# Fitting a minibinder to a DUF5615 protein

The DUF5615 domain-containing protein from Bacteroidota poses a mixed chemical problem. Its site combines a strand offering backbone hydrogen bonds, nonpolar side chains, and charged lysines and glutamates. A partner must cover the greasy surface without stranding polar groups away from water.

Target sequence: MISRQAEKASYLVDVNLPKKFSFFNSVEFIHVADIDATLRDKDIWEFAIAHNLIILTKDTDFYEMFLTQEHHPKVVSFKFGNFKINDLHKYFKSNWEIILNLLRNNDFIFAYENKIKAIRS

Starting binder, 67 residues: DKIIELREELYVIAEKLIKLIPSPVYNIKDGILRYYPIKSPEDYEEYKELIKLHKKYSKELEEELKQ

Predicted complex (target, then binder):
Amino acid sequence: MISRQAEKASYLVDVNLPKKFSFFNSVEFIHVADIDATLRDKDIWEFAIAHNLIILTKDTDFYEMFLTQEHHPKVVSFKFGNFKINDLHKYFKSNWEIILNLLRNNDFIFAYENKIKAIRS
Amino acid sequence: DKIIELREELYVIAEKLIKLIPSPVYNIKDGILRYYPIKSPEDYEEYKELIKLHKKYSKELEEELKQ
């Protein structure tokens, strides 16, 4: 099941994003919680590289890996606070396409509440 | 604990680098994508020093983890 989904997926959703957020309920999204909720950041990183997945996370530690590792996936790090589910839907509805467009030429996205910063390796 | 101290230093340096790195920034309120270069020669020197320091502490951390 997970192996087959990985062939069709584009995104790897870290455990610090809500699994039950309906935006993430399609075959494009693999949830770390469905693989192993205890995976370390290094394991998540390697899985994303192996399967050509974009990491979606609220964790800042992936930027540390981005600075030091020669091989890296693309990463979106959400730096907003504790959104209620309705605010989360509004954020993604308004900003997801913008994030995807920035990912065409950039490798690391910091998505804040009021701005989105893109970094090329 | 040296490993803990190095991880904390690396985190602080990374946060400073995020603020200084020249990058495009999309402003959600006005919908405008702007490129923000390094603002001053002082910030450029800080950026260079932070990169150097991050590389140094990353190497030290790798050495500590081998023990």

All structures and outcomes here are model predictions; none comes from an experiment. Each design is compared with the template, the best binder so far. Residues belong to the binder unless marked as the target's.

## The first helix and adjoining strand

Problem: What does I18V+I21L do to the first helix and the following loop?

Solution: It is computed to be strongly unfavorable, with no reliable pose. In the template, I18 rests against target Y63, F110 and K117, and I21 against target I119. Valine is shorter and leucine branches differently, so either may spoil the fit.

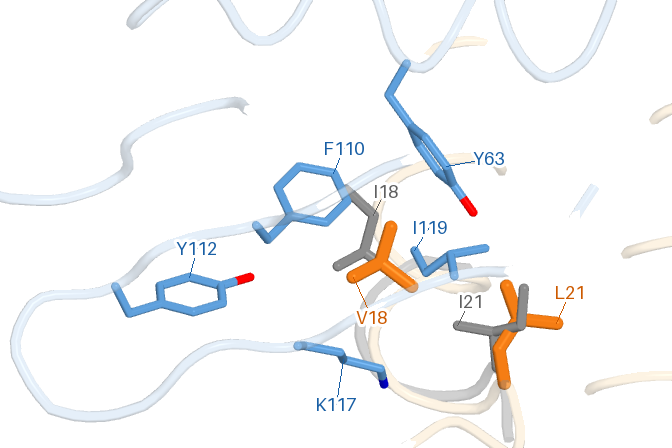
I18V+I21L near target Y63, F110, K117 and I119, with old side chains gray, new ones orange and target residues blue. Only one of the repeated predictions is pictured each time, with dashes for its possible hydrogen bonds; some don't hold up in repeat predictions, and the text doesn't count them.

Problem: How does A14M+I21E fare in the same region?

Solution: The pair is computed to be favorable and becomes the template. Methionine reaches target T60, Y63 and E64, where alanine made little contact. E21 preserves the backbone hydrogen bond to target K117 and the packing on target I119. Either substitution could supply the gain.

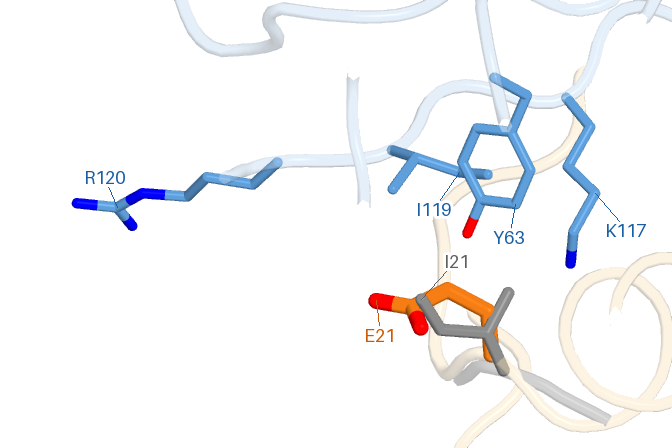
I21E with target Y63, K117, I119 and R120.

Problem: What follows from M14E+N27K, in helix and strand?

Solution: The result is computed to be very unfavorable, and the pose becomes uncertain. Glutamate replaces methionine's packing surface with a charge that target E64 might repel. N27 only grazed target N114, leaving lysine's role unclear.

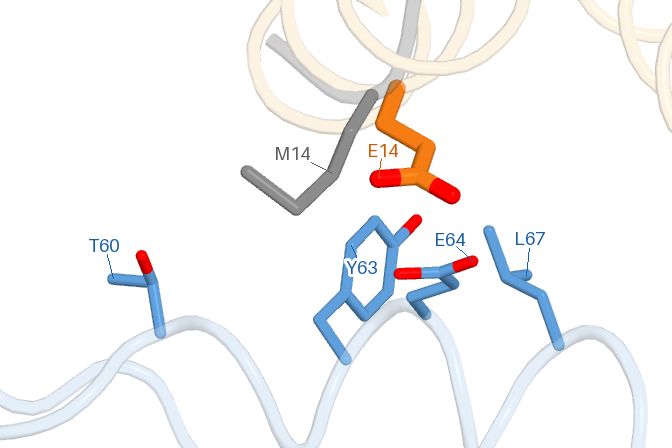
M14E with target T60, Y63, E64 and L67.

Problem: What happens with two new rings, I18F+S23F?

Solution: This design is computed to be highly unfavorable and has no dependable pose. Phenylalanine cannot reproduce serine's hydrogen bond to target K117, and both rings need extra room around that lysine.

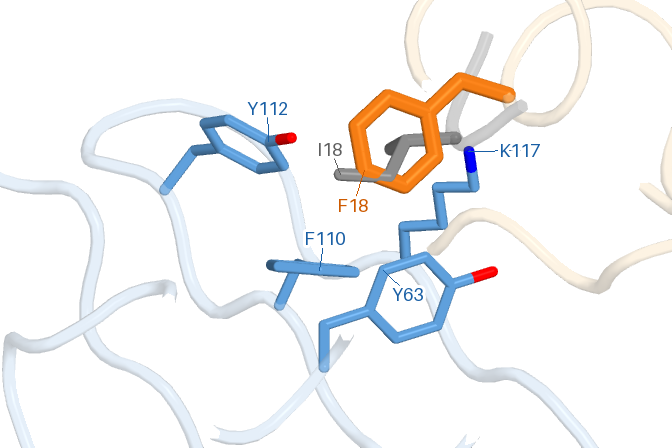
I18F with target Y63, F110 and K117.

Problem: How does L17V+L33M, in the first helix and second strand, compare?

Solution: It is computed to be unfavorable. M33 meets target L102 as leucine did, while V17 only brushes target Y63 and L67. M14 trades target T60 for L67 and E21 gains a hydrogen bond to target Y63, but H54 loses target E64 and L67, possibly the greater cost.

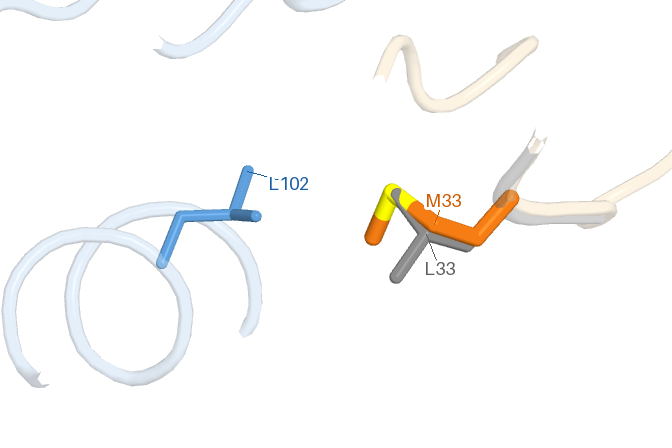
L33M with target L102.

Problem: What does M14R+E21Y bring to the helix and loop?

Solution: The change is computed to be unfavorable. The binder shifts, with R14 packing on target L67 and both new residues hydrogen bonding to target R120. I18 leaves target Y63 and F110, and S23 loses its bond to target K117. The new contacts apparently fail to compensate.

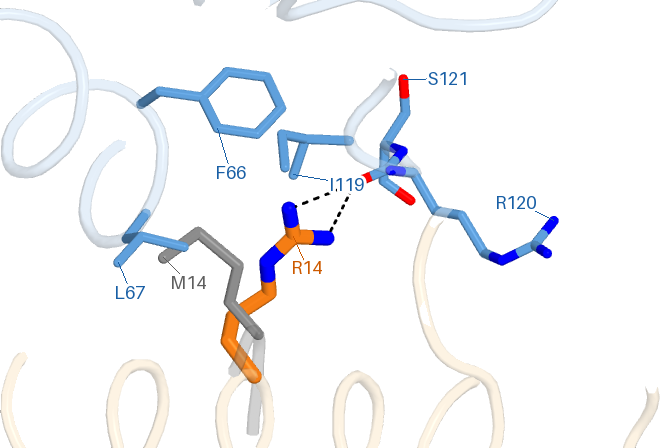
M14R with target L67, I119 and R120, the old binder laid onto the new pose.

## The strands and their loop

Problem: What is the effect of S23L+L33P, one in each strand?

Solution: It is computed to be severely unfavorable, leaving no credible pose. Leucine lacks the hydroxyl that bonds to target K117. Proline, having no backbone NH, may distort the strand that packs against target L102.

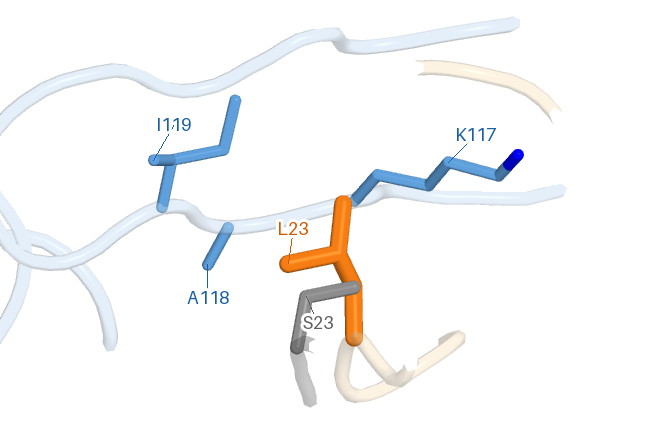
S23L with target K117, A118 and I119.

Problem: How does N27D+I28V fare where the first strand ends?

Solution: These substitutions are computed to be unfavorable. Position 27 still only skims target N114. V28 retains the backbone bond to that residue but no longer reaches target Y91 and N95, suggesting that isoleucine's extra carbon is useful.

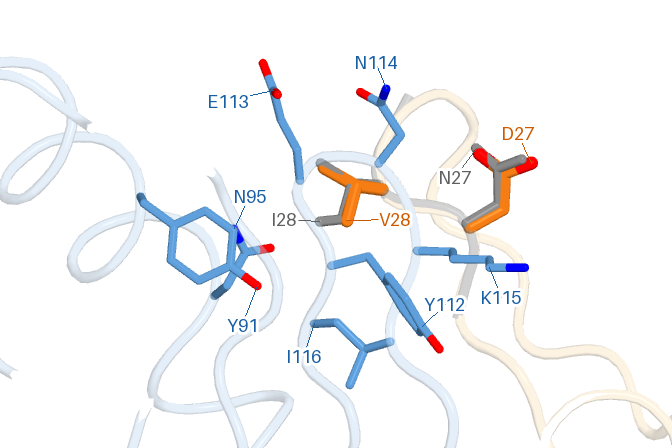
N27D+I28V with target Y91, N95, N114 and I116.

## The helical face and nearby strand

Problem: What does M14A+L17I do on neighboring helical turns?

Solution: It is computed to be favorable, and the template now carries L17I+I21E. A14 gives up target T60 and E64 but keeps Y63. I17 packs against target Y63 and L67, whereas leucine only grazed L67. Snugger nonpolar packing plausibly helps, though neither substitution is isolated.

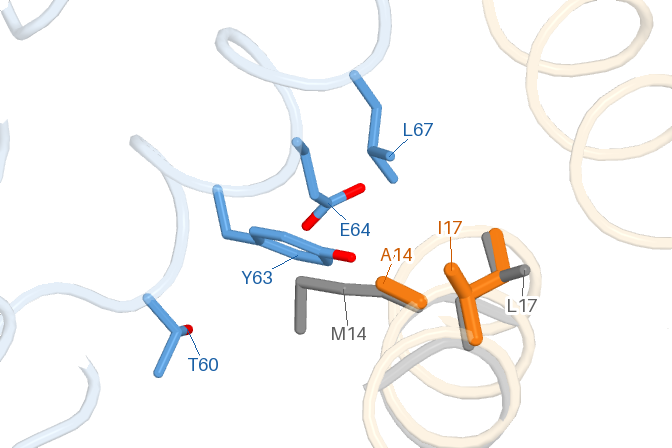
M14A+L17I with target T60, Y63, E64 and L67.

Problem: How does I18F+S23F behave on this template?

Solution: Again it is computed to be strongly unfavorable, without a trustworthy pose. The remodeled helix evidently does not offset changing both residues beside target K117.

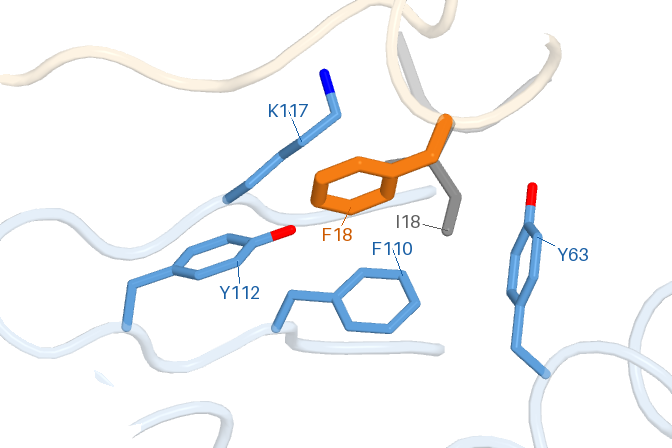
I18F with target Y63, F110 and K117, the variant laid onto the earlier design's pose.

Problem: What about I18F+N27D, which leaves serine 23 in place?

Solution: This pairing is computed to be unfavorable. F18 keeps isoleucine's partners, D27 remains peripheral, and S58 gains target T68. However, E15 loses its salt bridge to target K79, and E21 and S23 their hydrogen bonds to target K117. The ring may fit at its neighbors' expense.

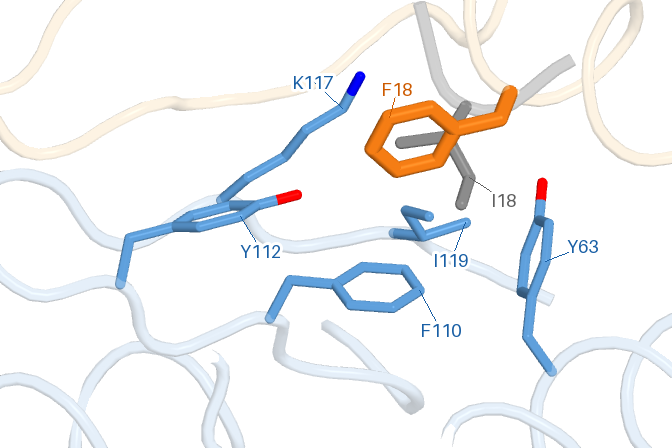
I18F with target Y63, F110, K117 and I119.

Problem: What comes of Y11R+S23F, in helix and strand?

Solution: The outcome is computed to be very unfavorable, with no convincing pose. Y11 hardly touched target T60 and E64, so losing serine's bond to target K117 is the likelier cause.

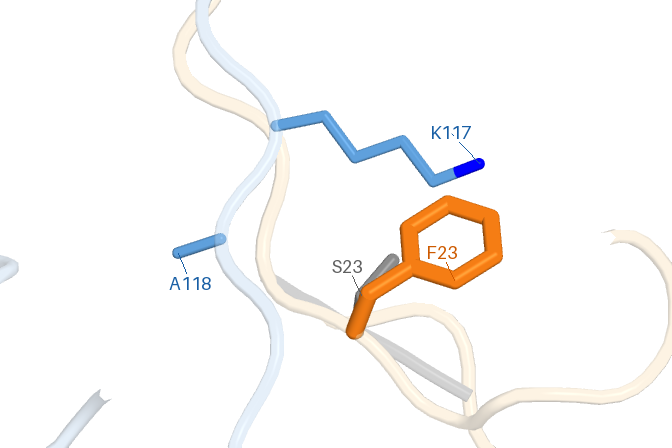
S23F with target K117 and A118.

Problem: How do the strand neighbors S23F+P24A fare?

Solution: They are computed to be highly unfavorable. F23 lies against target K117 without hydrogen bonding, and A24 keeps its backbone bond to target A118 but loses the packing. E15's salt bridge goes, as do I18's contact with target F110 and bond to target K117. New contacts from E21 and H54 seem insufficient.

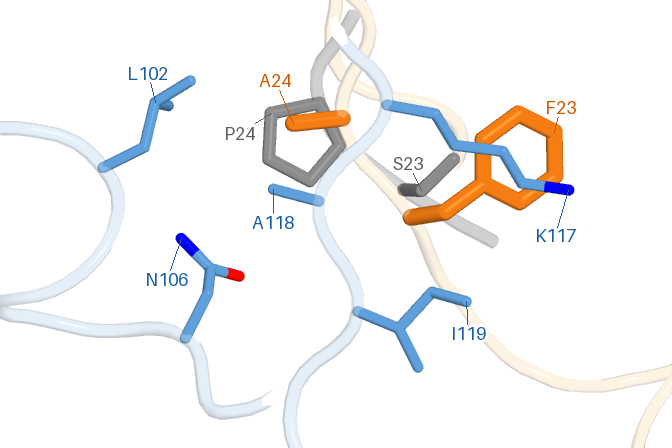
S23F+P24A with target L102, K117 and A118.

Problem: What does S23F+I51L, reaching into the second helix, produce?

Solution: It is computed to be sharply unfavorable, and no pose is reliable. I51 had only slight contact with target L67, and leucine is chemically similar, so suspicion falls on the ring at 23.

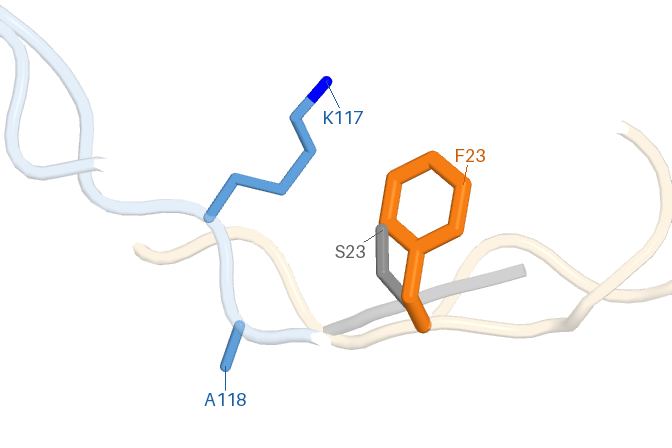
S23F with target K117 and A118.

Problem: What is the result of S23Y+H54M, in strand and second helix?

Solution: This design is computed to be strongly unfavorable and lacks a settled pose. Tyrosine's hydroxyl sits much farther out than serine's, perhaps too far for target K117. Methionine cannot replace histidine's hydrogen bond to target E64.

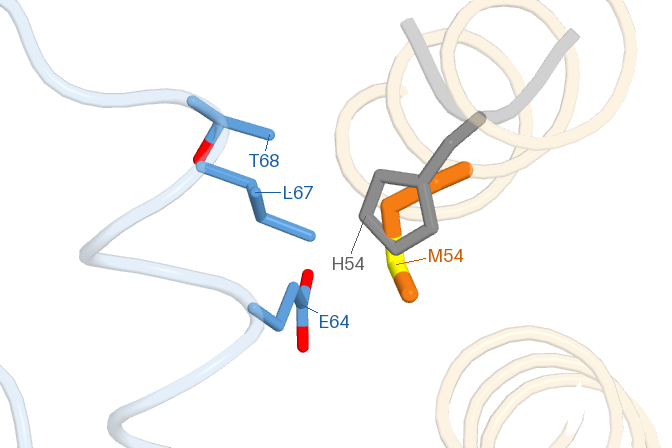
H54M with target E64, L67 and T68.

Problem: How does the first helix respond to A14L+I17R?

Solution: The pair is computed to be very unfavorable. L14 adds contact with target E64, but R17 loses target Y63, keeping only L67, and I18 disengages from target K117. A long, charged side chain probably suits this nonpolar patch poorly.

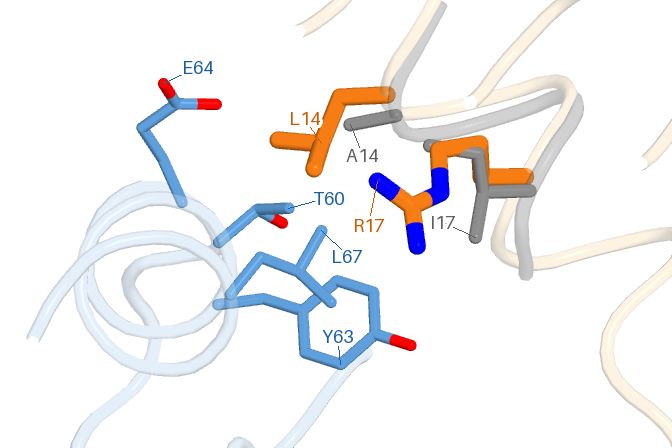
A14L+I17R with target Y63, E64 and L67.

## Along the paired strand

Problem: What does S23E+Y26F do within the first strand?

Solution: It is computed to be highly unfavorable, with the pose in doubt. Glutamate could attract target K117 but may be too long here. Phenylalanine keeps the ring that packed on target I98 and I116, removing only its hydroxyl.

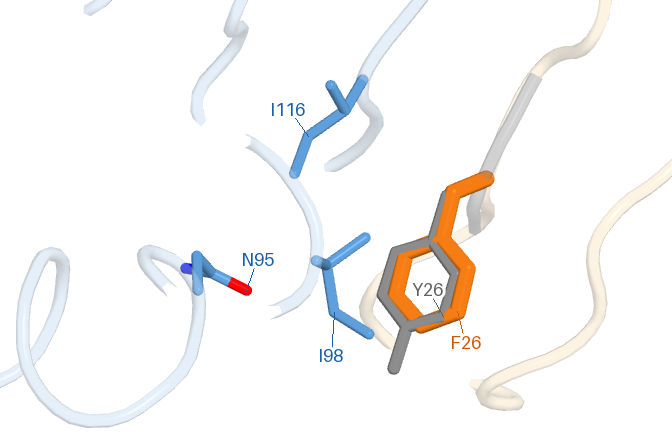
Y26F with target N95, I98 and I116.

Problem: How does V25E+I28N fare in the strand and loop?

Solution: The combination is computed to be severely unfavorable. E25 forms salt bridges with target K115 and K117, and N28 bonds to the backbone of target E113. Yet position 28 stops packing on target Y91, N95, K115 and I116, L33 leaves target L102, and I18 loses its bond to target K117. Exposed polar contacts seem poor compensation for that packing.

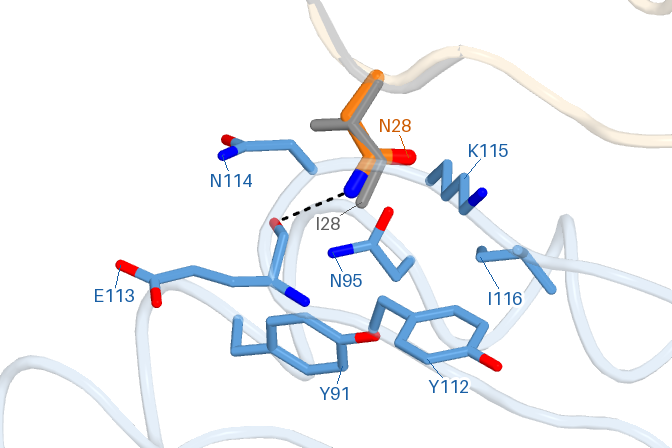
I28N with target Y91, N95, E113, N114 and I116.

Problem: What follows from S23E+K29R, also in strand and loop?

Solution: It is computed to be strongly unfavorable, yielding no dependable pose. K29 only brushed target N114, and arginine preserves its charge, pointing again to the replacement of serine beside target K117.

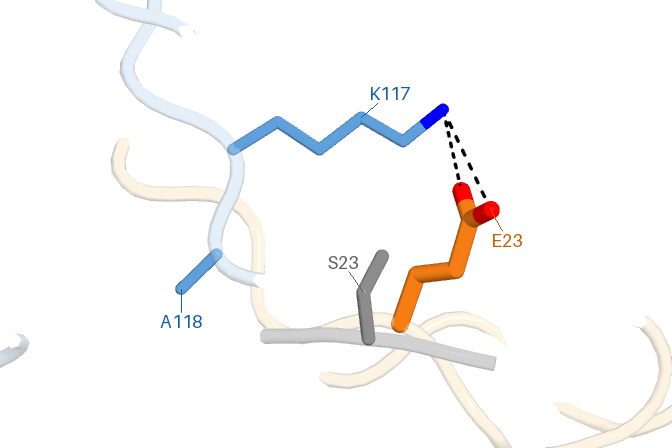
S23E with target K117 and A118.

## What this target wants

The best design carries L17I+I21E. It is computed to be favorable relative to the start, with a confidently predicted interface.

Final sequence: DKIIELREELYVIAEKIIKLEPSPVYNIKDGILRYYPIKSPEDYEEYKELIKLHKKYSKELEEELKQ

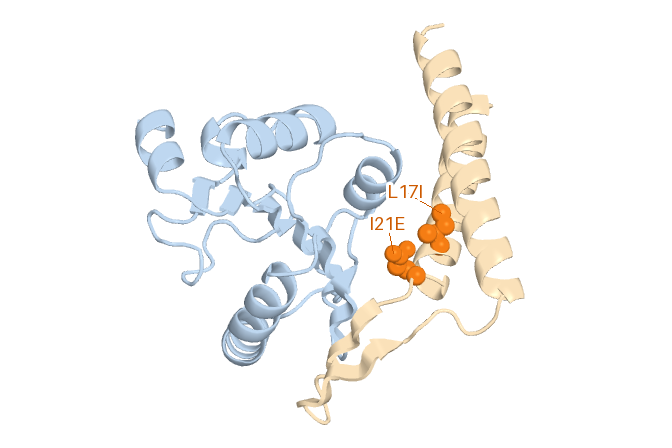
The whole final complex, with target pale blue, binder pale orange and side chains differing from the start as orange spheres.

The predictions favor a strand whose backbone pairs through P24, Y26 and I28 with target A118, I116 and N114. They favor isoleucine at 17 against target Y63 and L67, at 18 against target Y63, F110 and K117, and at 28 reaching target Y91 and N95. Alanine suffices at 14, and glutamate is accommodated at 21. The best design also retains nonpolar packing from V25, Y26 and L33, the E15 salt bridge to target K79, and the H54 hydrogen bond to target E64.

The most consistent preference is small, polar serine at 23, beside target K117: every design replacing it is computed to be strongly unfavorable, although each carries another substitution. With the same caveat, the predictions discourage charge at 14 or 17, shortening 17, 18 or 28, an aromatic ring at 18, and trading nonpolar packing for surface salt bridges.